The target is a predicted nuclease of the RNase H fold, HicB family, from Gammaproteobacteria.

Target sequence: MNAQDYGITVRRVIEEGEPCFEARVRELPDVVEYADTFEEAYELAIDTIETTAEALAEQGRAMPGPQPPADDFSGRITLRVPKTLHRALAHLAEDEGVSLNQHIVTVLSYCQNAPYGAGTPES

Starting binder sequence: GPPPLLRVIAIRLDDGQYLLIIKIKDGDKETRKIEGAVSEEEAKELLAKYKAYAKKNNMRFRDSSPLN

Predicted structure:
Amino acid sequence: MNAQDYGITVRRVIEEGEPCFEARVRELPDVVEYADTFEEAYELAIDTIETTAEALAEQGRAMPGPQPPADDFSGRITLRVPKTLHRALAHLAEDEGVSLNQHIVTVLSYCQNAPYGAGTPES
Amino acid sequence: GPPPLLRVIAIRLDDGQYLLIIKIKDGDKETRKIEGAVSEEEAKELLAKYKAYAKKNNMRFRDSSPLN
Repeated sequence: MNAQDYGITVRRVIEEGEPCFEARVRELPDVVEYADTFEEAYELAIDTIETTAEALAEQGRAMPGPQPPADDFSGRITLRVPKTLHRALAHLAEDEGVSLNQHIVTVLSYCQNAPYGAGTPES
Repeated sequence: GPPPLLRVIAIRLDDGQYLLIIKIKDGDKETRKIEGAVSEEEAKELLAKYKAYAKKNNMRFRDSSPLN
């Protein structure tokens, strides 16, 4: 296990009215470290990851491993579509036995991977 | 030099118990103590104990846990 592979973020914050640096660990959401400098906050996060791994190992418990960083996109999109398009999509989703959202995702995925032609290729 | 620093980190485990990591830094020396796995109630009691210990011993105290 290498603590540097974990998703450590450090940002400047105001804590109890004082500026400082906050370190968080994505894979260990309960870990929050505060320090007067960026480097100190980062080093505290590293030390806490290592200490957590040691403590869990001593108790025979699993440690969450490093995970790929989350991308910058939530996957949530808000669209306004014509009522006729909305109705058509809803009817197609019903005919296919899937949710409207699932149908829309399928169509968008197909169109993105097929540079032309709108369709829903089903096997 | 600066007063010693006592930090408490509380990590919630999959079964709802907590692992508390207590770190004391005094100059170049750092020591660690692990408390847990313990219940949430026990974790809060331990947190209060270490906060009182830090005050009694003129130590800086830092608690970054979600326990309140």

All structures and effects here are computed, not measured, and each outcome reflects how a prediction model rates the interface.

## Trial 1: I11V and S64T

The binder mutations I11V and S64T are together predicted to be neutral, so the starting design remains the current lead. On strand 1, valine rests against target T52 as isoleucine does, and at loop position 64, threonine keeps serine's contact with target V32. Both substitutions are conservative, which probably explains why they are tolerated.

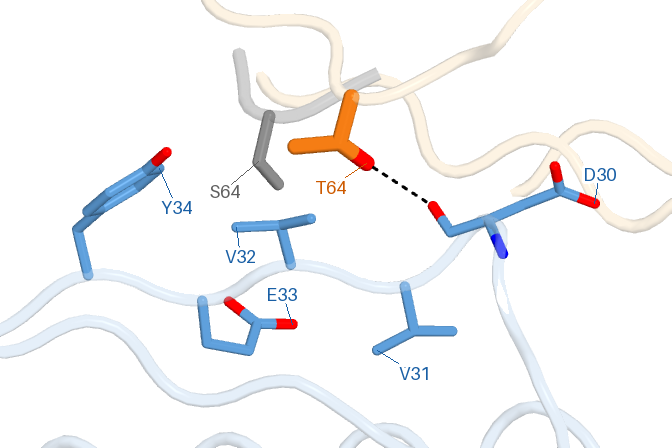
Binder S64T beside target D30, V31, V32, E33 and Y34, with the old side chain in gray, the new one in orange and target residues in blue. These views use one predicted model apiece and draw its polar contacts as dashes; the discussion ignores those that don't recur across predictions.

## Trial 2: L19M

L19M, on binder strand 2, ranks about level with the current lead and is not kept. Methionine covers the same helical patch as leucine, target A55 and L56, while hydrogen bonds are traded elsewhere. This nonpolar surface seems to accept either a branched or a flexible hydrophobic side chain.

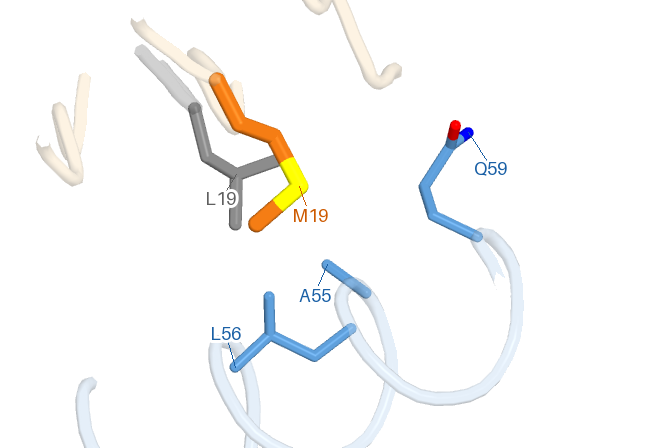
Binder L19M with target A55, L56 and Q59.

## Trial 3: L13M and R32K

With L13M on strand 1 and R32K on strand 3, predicted affinity is essentially unchanged, and neither is retained. Methionine keeps leucine's contact with target R61 and also reaches L56. Lysine, like arginine, lies against target T51 and hydrogen bonds to it, but pairs with target D47 instead of E54. The helix apparently offers alternative partners for a positive charge here.

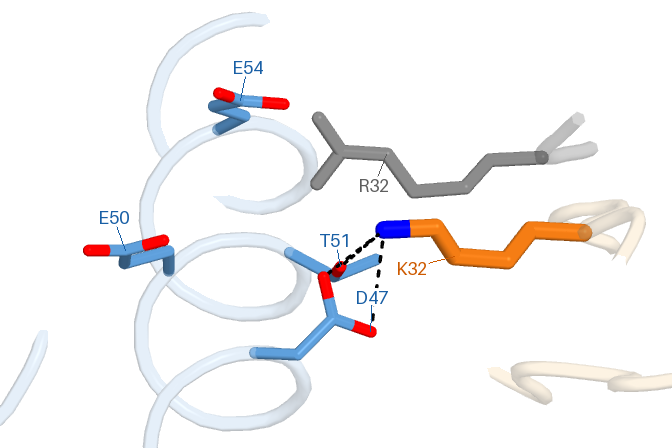
Binder R32K with target D47, E50, T51 and E54.

## Trial 4: Y18W

The predicted effect of Y18W, on strand 2, is positive, and this variant becomes the current lead. Tyrosine has no consistent contact with the target, whereas tryptophan lies against D30 in a target loop. The larger indole plausibly spans a gap that the phenol cannot. Binder I9 also gains packing against target T51, and binder L19 against target Q59, although some hydrogen bonds elsewhere are lost.

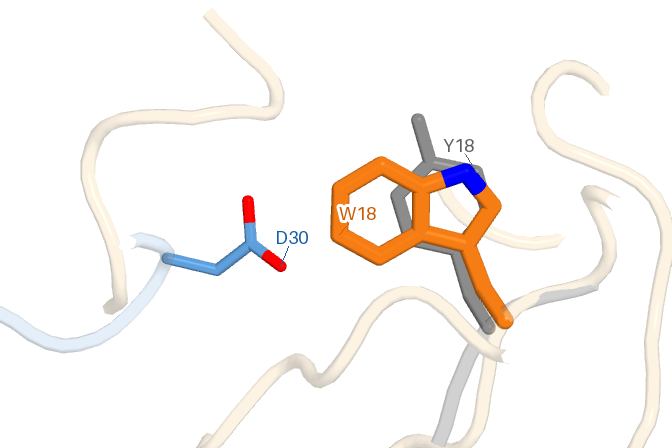
Binder Y18W with target D30.

## Trial 5: D63E

D63E, on strand 4, is predicted to be neutral and is not carried forward. Aspartate makes no stable contact, and the longer glutamate only grazes target V32 while preserving the charge. The salt bridge from binder R62 to target E40 disappears, which suggests that this ion pair alone is dispensable.

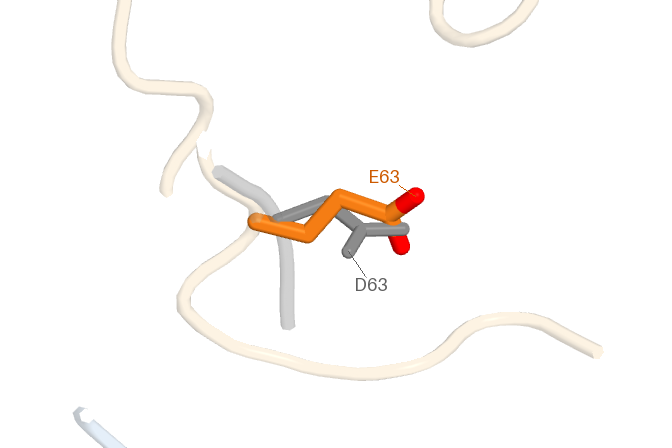
Binder D63E, with no target residue near enough to be drawn.

## Trial 6: A10H

A10H, on strand 1, ranks lower than the current lead. Histidine, like alanine, merely brushes target D30, so its bulk adds little interface. Binder L19 loses contact with target L56 and binder R62 loses its salt bridge to target E40, while binder S65 gains a hydrogen bond to the target D30 backbone. The ring may disturb its neighbors, but its own contacts do not explain the drop.

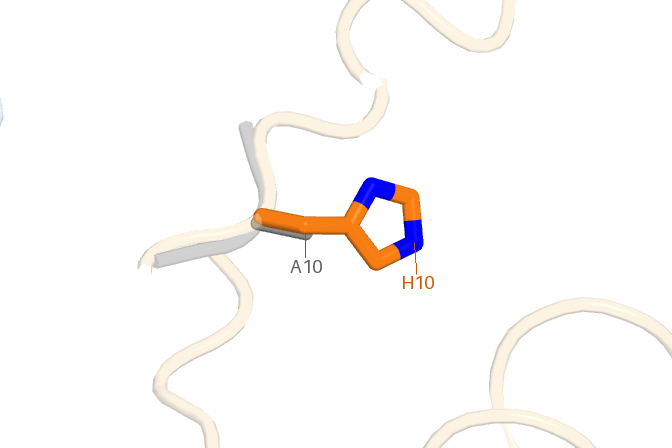
Binder A10H, with no target residue within drawing distance.

## Trial 7: R62Y

R62Y, on strand 4, is computed to be unfavorable. Arginine hydrogen bonds to the backbone of target Y34 and pairs with target E40; tyrosine simply leans on Y34. Binder R7 also loses its polar contacts with target D47 and T48. Despite some gains along the target helix, aromatic packing seems a poor substitute for a long, charged hydrogen bond donor.

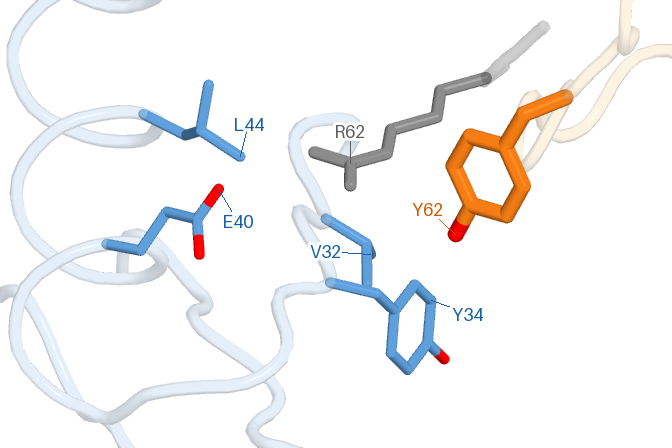
Binder R62Y with target V32, Y34, E40 and L44.

## Trial 8: R12H and K23H

When R12H on strand 1 is combined with K23H on strand 2, predicted affinity is lower. Binder H12 preserves the backbone hydrogen bond to target D30, although binder W18 comes away from that residue. Binder K23 forms a salt bridge with target D47 and both touches and hydrogen bonds to T51, whereas H23 hardly reaches D47. A shorter, mostly uncharged side chain probably suits this acidic site less well, but either mutation could be responsible.

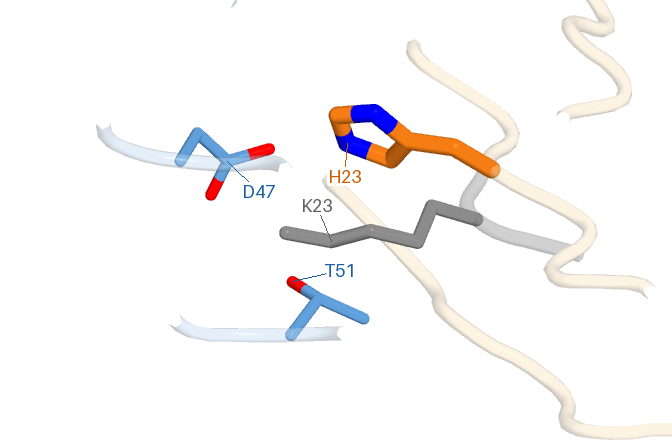
Binder K23H with target D47 and T51.

## Trial 9: I11V and D14W

Pairing I11V with the loop mutation D14W is predicted to be deleterious. Valine again maintains the contact with target T52. Tryptophan, however, gives up aspartate's salt bridge to target R61 for a glancing contact with target P64. Since I11V is tolerated in trial 1, the lost charge pair is the likelier cause, although D14W is not tested alone.

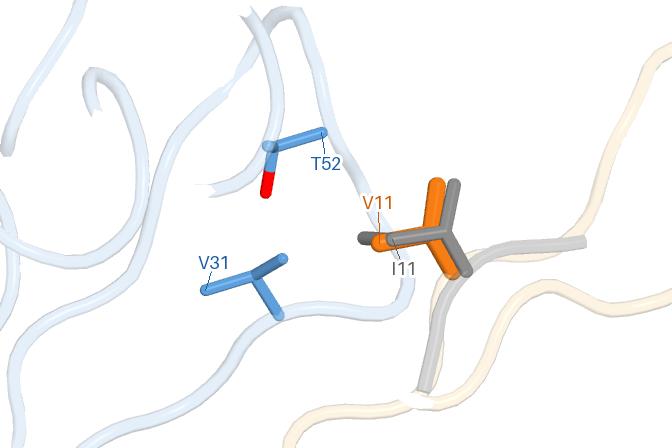
Binder I11V with target V31 and T52.

## Trial 10: A10K and I21G

A10K and I21G together have a negative predicted effect. Lysine finds no lasting partner in place of alanine's faint contact with target D30. On strand 2, isoleucine sits against target T51 and A55, while glycine scarcely meets T51. The binder shifts on the target, and its R12 and W18 lose their contacts with target D30. A hole in the hydrophobic face could account for this, though the lysine may contribute.

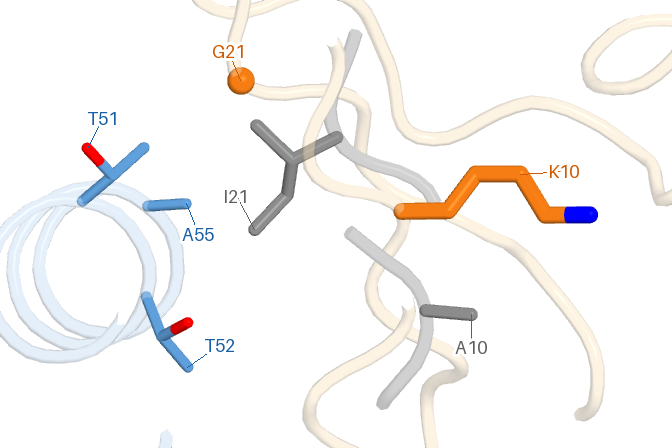
Binder I21G and A10K with target T51, T52 and A55.

## Trial 11: R12Y

The single mutation R12Y ranks lower than the current lead. The backbone hydrogen bond to target D30 gives way to a marginal contact, and binder W18 separates from D30 as well. That separation also accompanies histidine at position 12 in trial 8, so arginine may help seat this edge of the binder against the acidic loop.

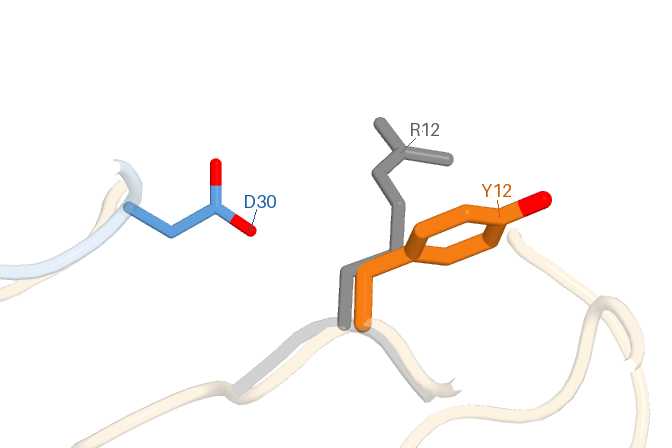
Binder R12Y with target D30.

## Trial 12: A10G and R62Q

The combination of A10G and R62Q is computed to be unfavorable. The binder cannot be placed reliably on the target, so the new contacts are unknown. Glycine may loosen strand 1, where alanine only skims target D30, and glutamine lacks the reach and charge with which arginine engages target Y34 and E40. The effects cannot be separated.

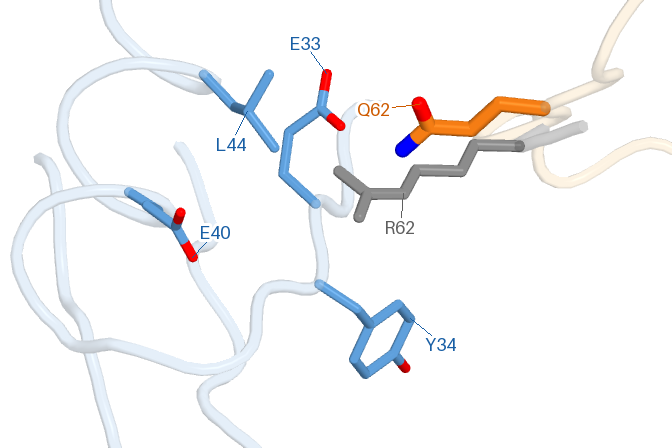
Binder R62Q with target E33, Y34, E40 and L44.

## Trial 13: I34N and P66I

Together, I34N on strand 3 and P66I in the C-terminal loop are predicted to be beneficial, and both join Y18W in the current lead. At binder position 34, isoleucine's packing against target A55 and E58 is replaced by a hydrogen bond from asparagine to E58. At position 66, proline only rests on target D30, whereas isoleucine also touches target V32 and forms a backbone-to-backbone hydrogen bond with D30. Replacing proline frees an amide NH and relaxes the backbone, which may permit this pairing. Either mutation, or both, could supply the gain.

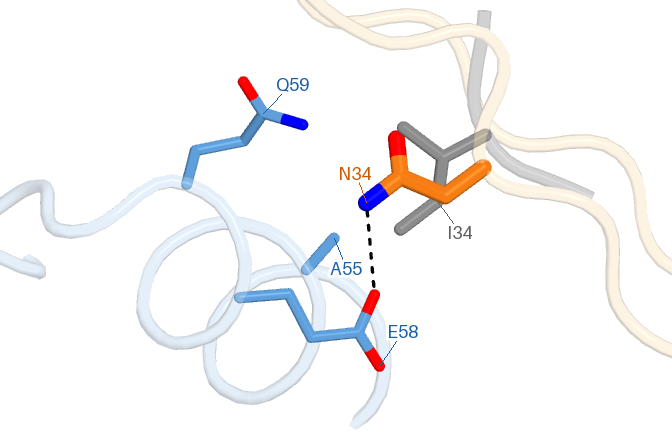
Binder I34N with target A55, E58 and Q59.

## Trial 14: D63F

With D63F, predicted affinity is far lower. Aspartate lightly touches target V32 in the current lead, and phenylalanine makes no persistent contact. The larger changes lie elsewhere: binder S64 loses its backbone pairing with target V32, and binder R12 and W18 lose their hold on target D30. Given that glutamate is tolerated in trial 5, a bulky nonpolar ring in place of an acid may distort the segment that runs along the target loop.

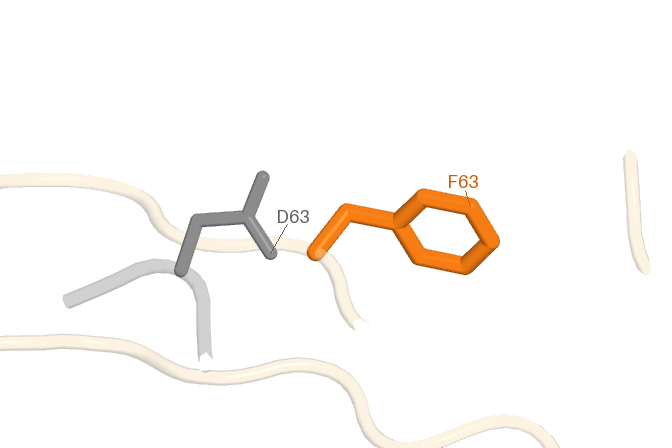
Binder D63F, with no target residue close enough to show.

## Trial 15: S65I

The predicted effect of the loop mutation S65I is negative. Serine grazes target D30 and V32, and isoleucine makes similarly slight contact with D30 and V31. Binder I11 and I66 gain packing on the target helix, but binder I9 leaves target T48, and the contacts of binder R12 and W18 with target D30 again disappear. A bulky, branched side chain may change how the binder meets this loop.

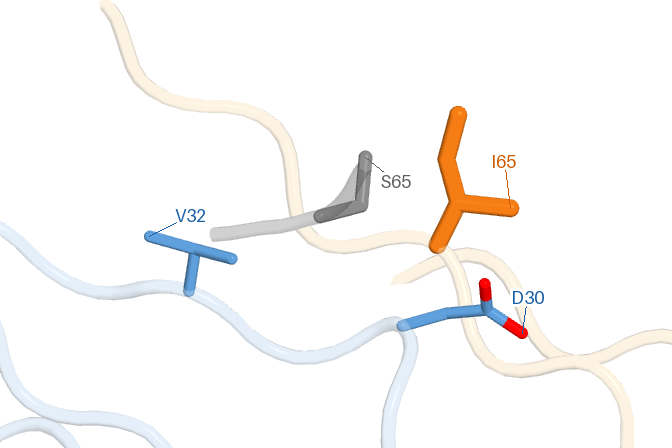
Binder S65I with target D30 and V32.

## Trial 16: G36I

G36I, on strand 3, ranks far higher and is added to the current lead. Glycine and isoleucine both make only slight contact with target Q59, so the local contacts do not explain so large a gain. Elsewhere, binder R12 gains a salt bridge to target D30, and binder I21 and R62 settle against target T52 and L44, respectively. Isoleucine favors strand geometry much more than glycine does and may steady the sheet that presents these residues.

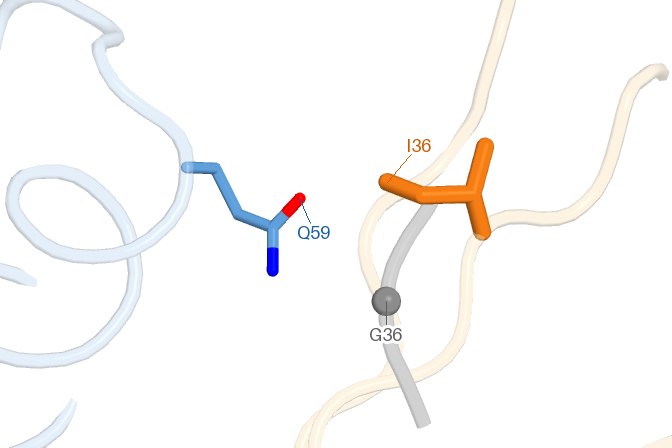
Binder G36I with target Q59.

## Trial 17: L13Q

L13Q is predicted to be deleterious and is not kept. Glutamine retains leucine's packing against target R61 and adds a hydrogen bond to it. However, binder D14 loses its salt bridge to that arginine, and binder N34 loses contact with target A55. The amide may compete with the charge pair, which would fit the tolerance of nonpolar methionine here in trial 3.

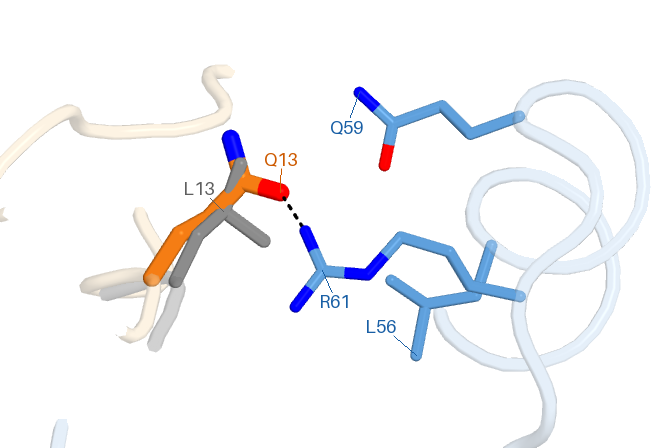
Binder L13Q with target L56, Q59 and R61.

## The highest-ranked design

The best design is the one from trial 16, carrying Y18W, I34N, G36I and P66I. It ranks far higher than the starting design, and its interface is predicted with confidence.

Final binder sequence: GPPPLLRVIAIRLDDGQWLLIIKIKDGDKETRKNEIAVSEEEAKELLAKYKAYAKKNNMRFRDSSILN

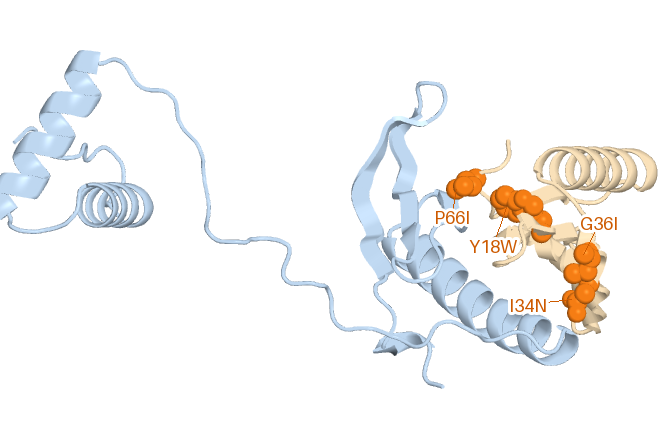
The whole final complex, with the target in pale blue, the binder in pale orange and the side chains that differ from the start as orange spheres.

## What this target wants from a binder

The predictions favor a sheet that lays a hydrophobic face on the target helix. Binder I9, I11, L19 and I21 cover target T48, T51, T52, A55 and L56. Modest changes such as valine at 11 or methionine at 19 appear acceptable, while both variants that introduce glycine into a strand rank lower. At binder position 36, isoleucine is strongly preferred to glycine despite little direct contact.

Around this face, the favored design supplies complementary charges. Binder R7, K23, R32 and R62 meet the target's acidic E33, E40, D47, E54 and E58, while binder D14 and D15 pair with target R61, beside a residue at 13 that is best kept nonpolar. Binder N34, favored jointly with I66, donates a hydrogen bond to target E58.

The target loop around D30 and V32 appears especially sensitive. It is held by binder R12 and W18 and by backbone pairing from binder S64 and I66, and every variant that loses the tryptophan's contact with target D30 ranks lower. The predictions therefore favor arginine at 12, tryptophan at 18 and a backbone free to hydrogen bond at 66. They argue against replacing the charged interface residues with aromatic rings, and against bulky side chains at binder positions 10, 63 and 65, even though those positions hardly contact the target.